Biochemist: One arginine stands out on this target, a Nudix hydrolase domain-containing protein from Pseudomonadota: it gives a binder a positive charge to pair with, beside a long strand rich in greasy side chains. Here are the two chains, the second a 74-residue minibinder.
Target sequence: MLGPALTTFIKKALMRTRPASRLLIMSPDQRLLLFRFTHRDDALAGRSYWATPGGGVEDGESFSEAALRELREETGIVRASPGPEVAQRTFTMLLPNGETVLADERFFIIHVDHEETDFSGWSANEKRVIHDHRWWSQEALALARETIYPRELLLELMSAR
Starting binder: GDDDDDGDTTVYFAKAGPDDDDEIALLLRFERDDDADEPSYARAQDVETGERYRYEILEYDEDLDTLEARRLDQ

Predicted starting complex, target first:
């Protein structure tokens, strides 16, 4: 062996898969809507980040149905179809309730006519943790120092459109 | 069926050393010789990046659900 062999310590964990749909909501000015999440009183306390609108798939829903439900709830926008799934991510994720899950996130692009949105449909949890929203240009997203999930995927998807 | 949709996934968290704070999450596929009782190797895939590794299994502690392994060069 050319280099020293490093002993790796590996611990097994059984975790459920959590399916979710995420929304790239794009304005006519090619800007992307993100929400700023700030956690105080849950397992994510002290974390703050920008992320796409969206959320978990409910029992009996498809990813497409969840995308449409989250779109309506979080922005007031109603559509018959979210279009095709454009990306997928898998990663381990700590939920606010303290459970660690294997996230399976599917992404949909939604083009809107203007940047005025209706946030009155946010759930109680969303009202508690979402502290800001912003329409981001691709350049601003690329240069931002803030934590953005998932920055590189979003930049890629914005370039393809 | 429906039971498969509830299926939990076994995820493996790997650290380069006991004091290393960085963990990576892996999916493992164990490899064993045809007649072996226990696997000697595993193929790994990083859950987030898709990057692939191979490990030689050195020891398995069934009581703690942990194993010691050595990452193999390509």
How does the binder meet that arginine and strand?

Structural biologist: The arginine is the target's R89, and the binder's E48 forms a salt bridge with it in the model. The binder's strands 1 and 5 both make backbone H-bonds to the target's strand, roughly L6 to T17. Everything here is computed, not measured: we judge each edit by comparing how well modelled complexes score at the interface. Whether any of these designs really binds is unknown.

Biochemist: Start with P18 in a binder loop. Rate P18->V as positive, negative, or null for affinity.

Structural biologist: Negative, most likely, and by a large margin. P18 rests against the target's F9, but with V18 the model settles on no reliable placement. Valine is greasy too, so lost rigidity may be the problem, though the contacts can't confirm it. The parent sequence stays as it was.

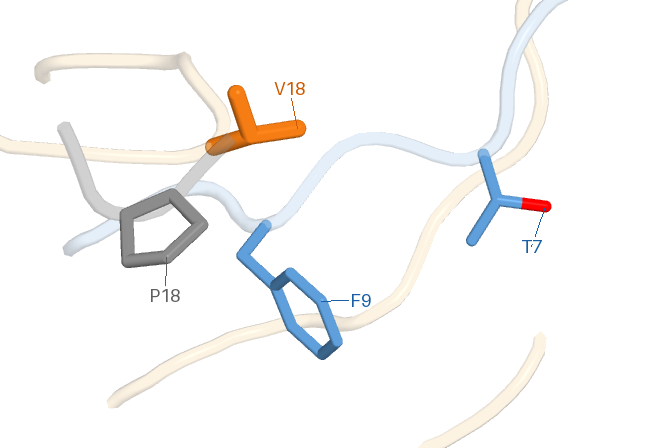
Close-up of P18->V, with the old side chain gray, the new one orange and the target's T7 and F9 blue. Dashes in these pictures mark polar contacts in a single prediction; the description keeps to bonds found in a majority of the models.

Biochemist: Next, Y12 in strand 1. Is Y12->E a neutral change as far as binding goes?

Structural biologist: No, it's predicted to be strongly detrimental. Y12 lies against the target's I10 and K12, and the E12 mutant has no dependable pose. Glutamate could attract K12, but that probably doesn't make up for losing the aromatic ring. We keep the parent sequence.

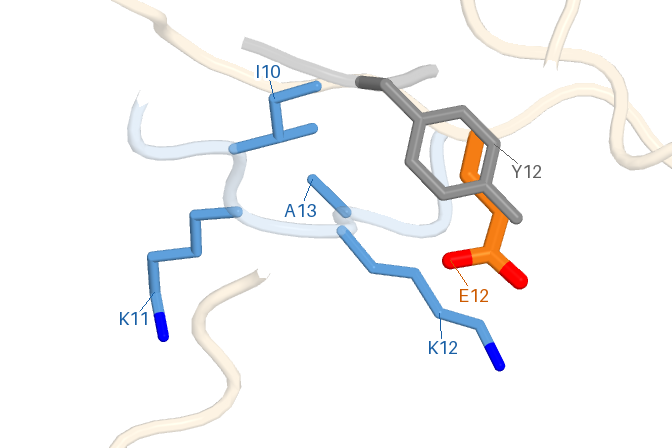
Close-up of Y12->E, the mutant laid onto the earlier pose, with the target's I10, K11, K12 and A13.

Biochemist: At the start of strand 1 is D8. Is the D8->Y mutant a stronger binder?

Structural biologist: Yes, plainly stronger by prediction. D8 touches the target's L14, M15 and R16, and Y8 touches the same three. The likely gain is in quality: a large aromatic ring offers L14 and M15 more greasy surface than a small acid does. D8->Y joins the parent sequence.

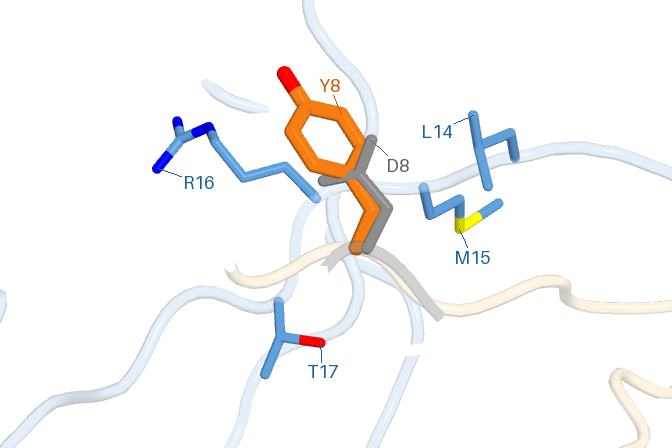
Close-up of D8->Y with the target's L14, M15, R16 and T17.

Biochemist: With Y8 in place, say what F13->I, in the middle of strand 1, does to the interaction with the target.

Structural biologist: It loosens the interaction badly, the model suggests. F13 makes a backbone H-bond to the target's K11, and its ring reaches A13, M15 and T92. With I13, no trustworthy pose remains. Isoleucine is greasy but smaller and not aromatic, so it may fill the space poorly. The edit is dropped.

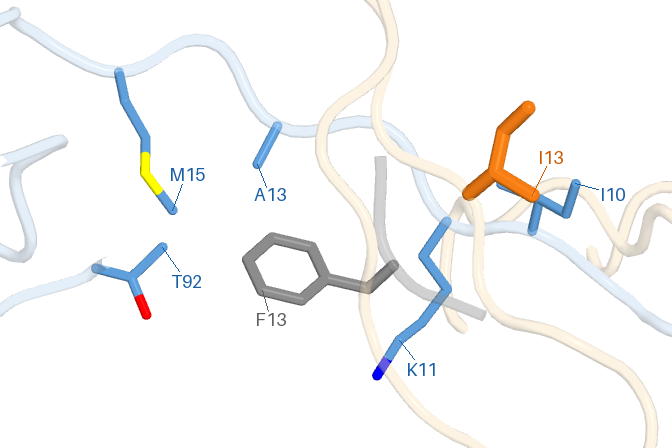
Close-up of F13->I, the mutant laid onto the earlier pose, with the target's I10, K11, A13, M15 and T92.

Biochemist: Rate T9->F, also in strand 1, as positive, negative, or null for affinity.

Structural biologist: Negative, most likely, though less severely than the other losses so far. T9 has a backbone H-bond to the target's M15, another H-bond to T17, and contact with L102. F9 in the binder keeps the M15 bond and L102 but only touches T17, without the H-bond. Nearby, the binder's V11 loses L102 and F13 loses A13. Phenylalanine's bulk, with no polar group, probably suits this spot less well. The parent sequence is unchanged.

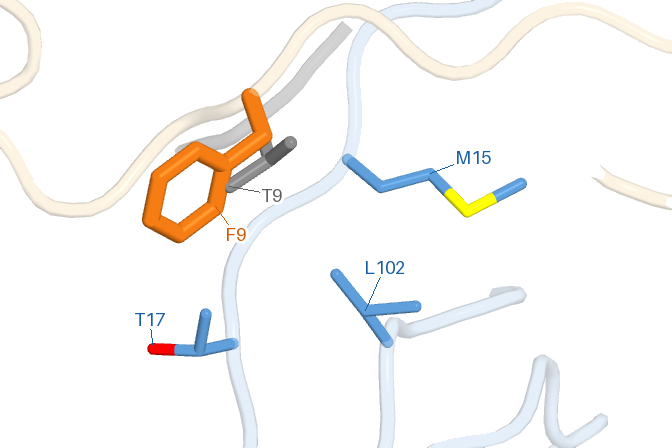
Close-up of T9->F with the target's M15, T17 and L102.

Biochemist: Over to strand 5. Is T66->G a neutral change as far as binding goes?

Structural biologist: No, it's beneficial, with a plain predicted gain. T66 sits against the target's K11, while G66 makes only faint contact with F9 through K12. The binder's L64 picks up F9, yet F13 loses A13, L67 loses its side-chain contact with I10, and E68 loses F9. More contacts go than come, so they don't explain the gain. G66 is carried forward with Y8.

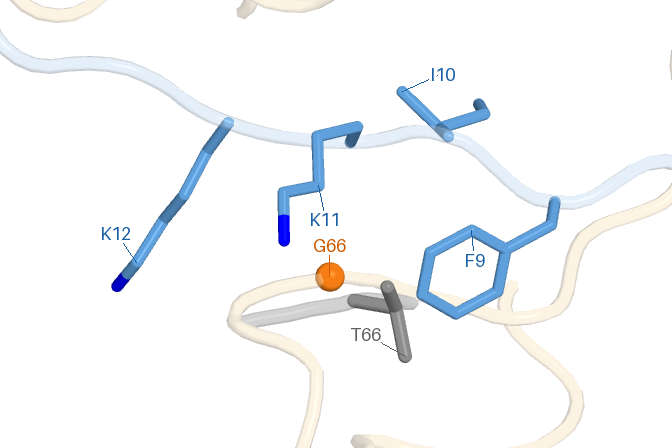
Close-up of T66->G with the target's F9, I10, K11 and K12.

Biochemist: Beside it is L67. Is the L67->R mutant a stronger binder?

Structural biologist: No, it's a much weaker binder in the predictions. L67's backbone H-bond to the target's I10 moves to F9. V47 gains T90 and F91, but the binder loses D65's backbone H-bond to K12, A14's contact with I10 and the E48–R89 salt bridge. A long, charged side chain probably disturbs the strand pairing here. The edit goes no further.

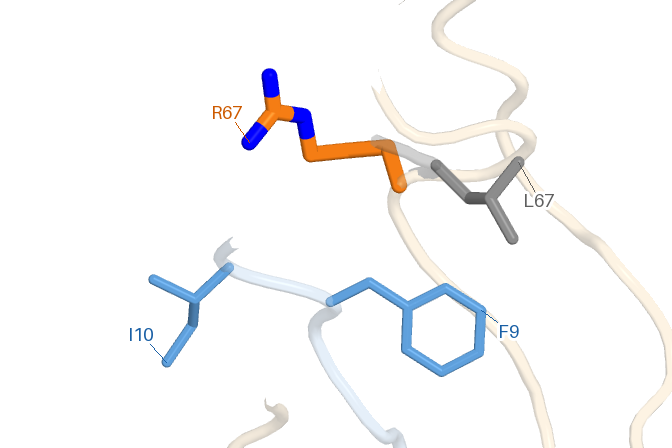
Close-up of L67->R with the target's F9 and I10.

Biochemist: Then try an uncharged side chain there. Say what L67->Y does to the interaction with the target.

Structural biologist: It loosens the interaction, again by a large predicted margin. L67's backbone H-bond to the target's I10 can't be counted on, because the Y67 mutant has no convincing pose. Tyrosine, like arginine, is bigger than leucine, so size may be a shared problem. L67 stays.

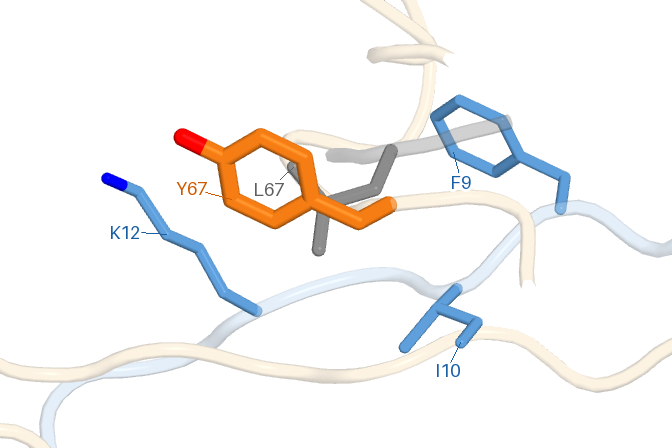
Close-up of L67->Y, the mutant laid onto the earlier pose, with the target's F9, I10 and K12.

Biochemist: Now the loop next to E48. Rate V47->N as positive, negative, or null for affinity.

Structural biologist: Negative, most likely, and heavily so. V47 touches the target's L102, whereas N47 turns up against F91. F13 gains K11 and L67 gains I10, but T9 loses L102, A14 loses I10, and E48 loses its salt bridge with R89. A polar amide is probably a poor replacement for valine beside greasy L102. The parent sequence holds.

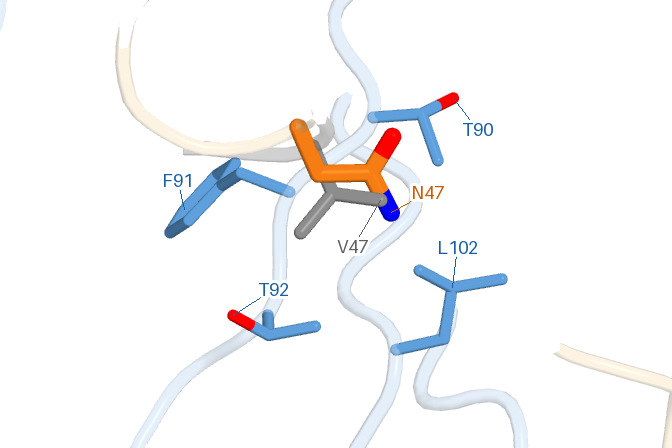
Close-up of V47->N, the old binder laid onto the new pose, with the target's T90, F91, T92 and L102.

Biochemist: Y55 sits in strand 4. Is Y55->W a neutral change as far as binding goes?

Structural biologist: No, it's sharply detrimental by prediction. Y55 touches the target's I10, and W55 touches both I10 and T8. Even so, E48 loses R89 and F91, and A14 loses I10, while V47 gains F91 and L67 gains I10. The larger ring may crowd its surroundings, so local contact comes at a cost elsewhere. Y55 is retained.

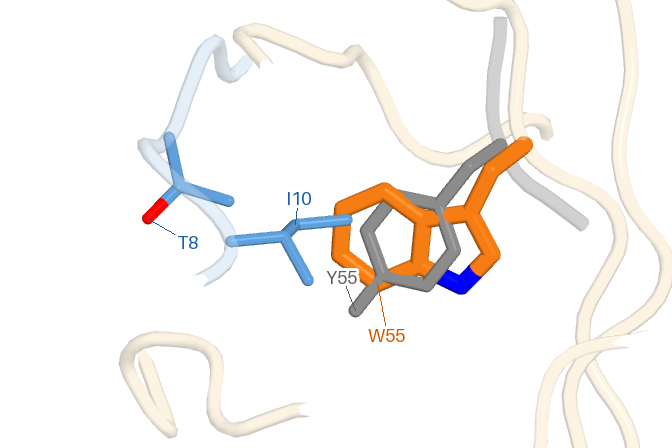
Close-up of Y55->W with the target's T8 and I10.

Biochemist: Back to F13, this time with a charge. Is the F13->E mutant a stronger binder?

Structural biologist: No, it's expected to be a far weaker binder. In the current parent sequence, F13 has its backbone H-bond to the target's K11 and contacts M15 and T92. E13 leaves no reliable pose. As with isoleucine, the aromatic ring is gone, and that is the likeliest shared cause. F13 remains.

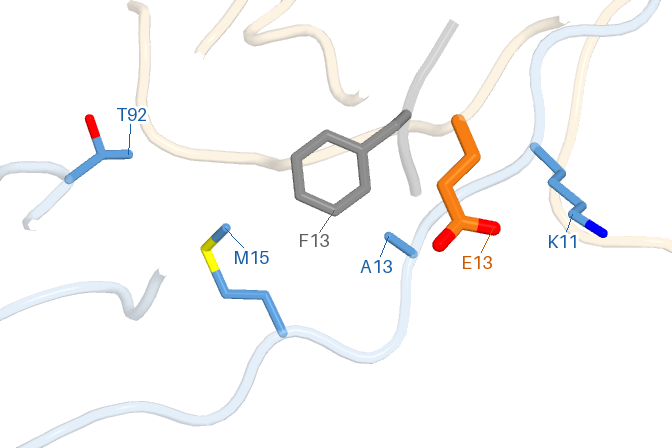
Close-up of F13->E with the target's K11, A13, M15 and T92.

Biochemist: And a longer amide at the loop valine: say what V47->Q does to the interaction with the target.

Structural biologist: It loosens the interaction greatly, according to the model. V47's contact with the target's L102 fades to a glancing touch across T90, F91, T92 and L102, and E48 loses both R89 and F91. Polarity again looks like the likely fault. We keep V47.

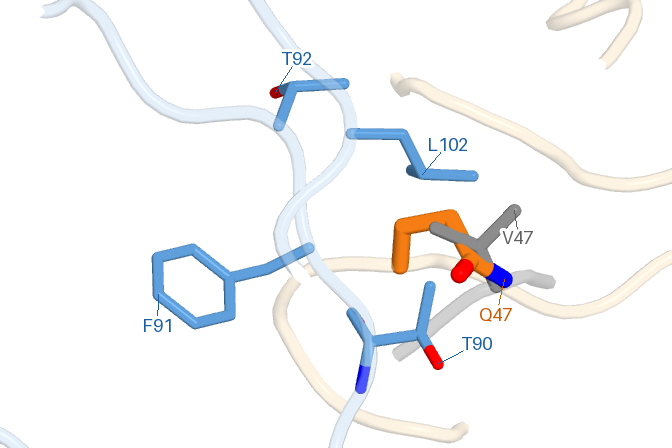
Close-up of V47->Q with the target's T90, F91, T92 and L102.

Biochemist: Rate E68->M, in strand 5, as positive, negative, or null for affinity.

Structural biologist: Negative, most likely, and strongly. E68 touches the target's T7, and M68 touches T7 and F9. F13 swaps T92 for A13, V47 gains F91 and L67 gains I10, but E48 loses its salt bridge with R89. That loss may matter, though the local contacts alone would not foretell this result. The parent sequence keeps E68.

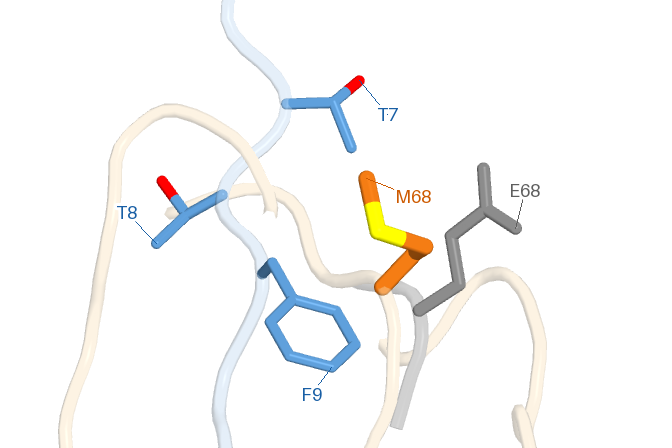
Close-up of E68->M, the old binder laid onto the new pose, with the target's T7, T8 and F9.

Biochemist: R71 is near the end of strand 5. Is R71->W a neutral change as far as binding goes?

Structural biologist: No, it's very detrimental in the predictions. R71 only grazes the target's L6, and W71 only grazes A5. Further off, F13 loses T92 and E48 loses R89. So little happens at position 71 itself that the contacts don't explain why the edit costs so much. It is set aside.

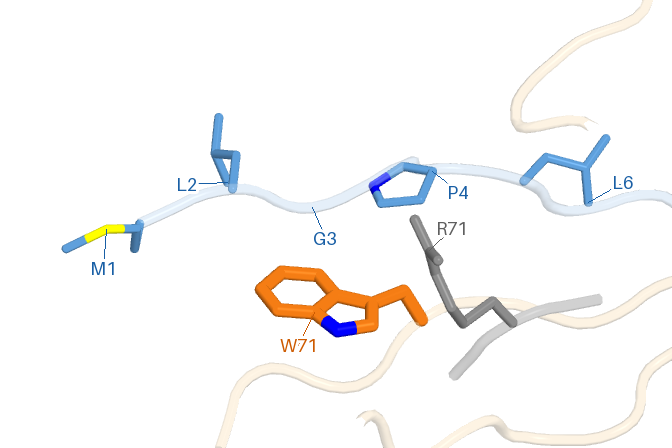
Close-up of R71->W with the target's M1, L2, G3, P4 and L6.

Biochemist: Is the A69->S mutant, a small change in strand 5, a stronger binder?

Structural biologist: No, it's a much weaker binder, as modelled. A69 makes a backbone H-bond to the target's T8 and touches I10, but S69 gives no pose to trust. The added polarity may sit badly near I10, though that is a thin explanation for so large a drop. A69 stays.

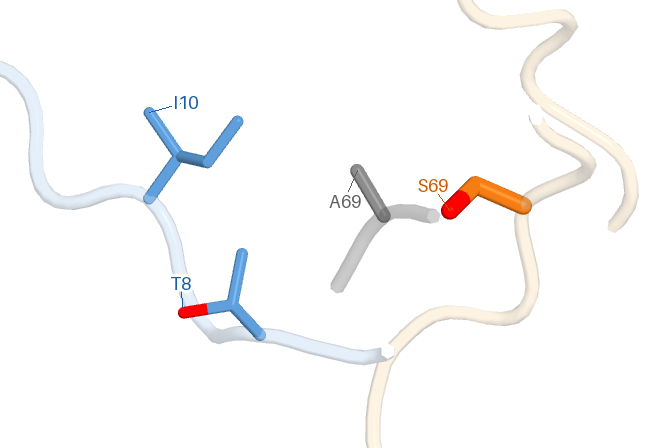
Close-up of A69->S, the mutant laid onto the earlier pose, with the target's T8 and I10.

Biochemist: Return to Y12 with a greasy replacement. Say what Y12->L does to the interaction with the target.

Structural biologist: It loosens the interaction substantially, by prediction. L12 still reaches the target's I10 and K12, just as Y12 does, and the only listed loss is A14's contact with I10. Since glutamate fails here too, the aromatic ring itself probably matters. The parent sequence stands.

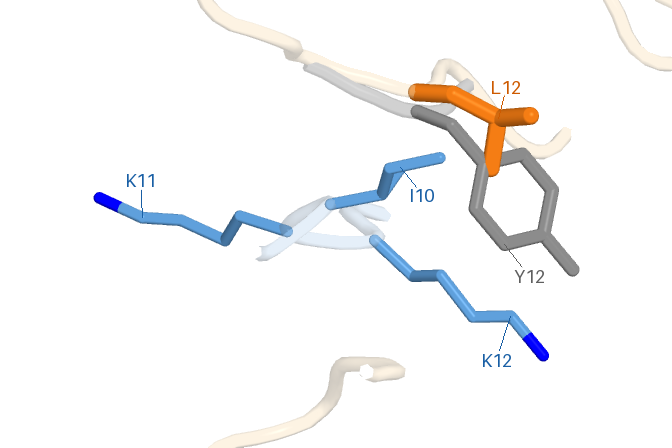
Close-up of Y12->L with the target's I10, K11 and K12.

Biochemist: So where does that leave us?

Structural biologist: The best design is the start plus D8->Y/T66->G, predicted to bind far more strongly than the start.
Final binder: GDDDDDGYTTVYFAKAGPDDDDEIALLLRFERDDDADEPSYARAQDVETGERYRYEILEYDEDLDGLEARRLDQ

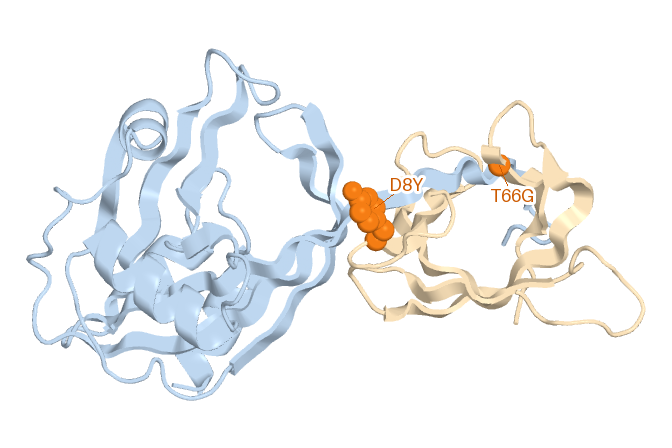
The whole final complex, target pale blue and binder pale orange, with the side chains that differ from the start as orange spheres.

Biochemist: What does this target want from a binder?

Structural biologist: The predictions favor two binder strands pairing with the target's L6–T17 strand, with aromatic rings at three places in strand 1: Y8 over L14 and M15, Y12 by I10 and K12, and F13 by M15 and T92. At position 9, threonine is favored over bulky phenylalanine. Position 47 wants a greasy side chain near L102, not an amide, and E48 should be free to pair with R89; that salt bridge is missing from many of the weaker mutants, though whether as cause or symptom is unclear.

In strand 5, they favor glycine at 66, leucine at 67 rather than arginine or tyrosine, and alanine at 69. P18, Y55, E68 and R71 are also best left alone, but each rests on a single edit, and for R71 especially the reason remains open.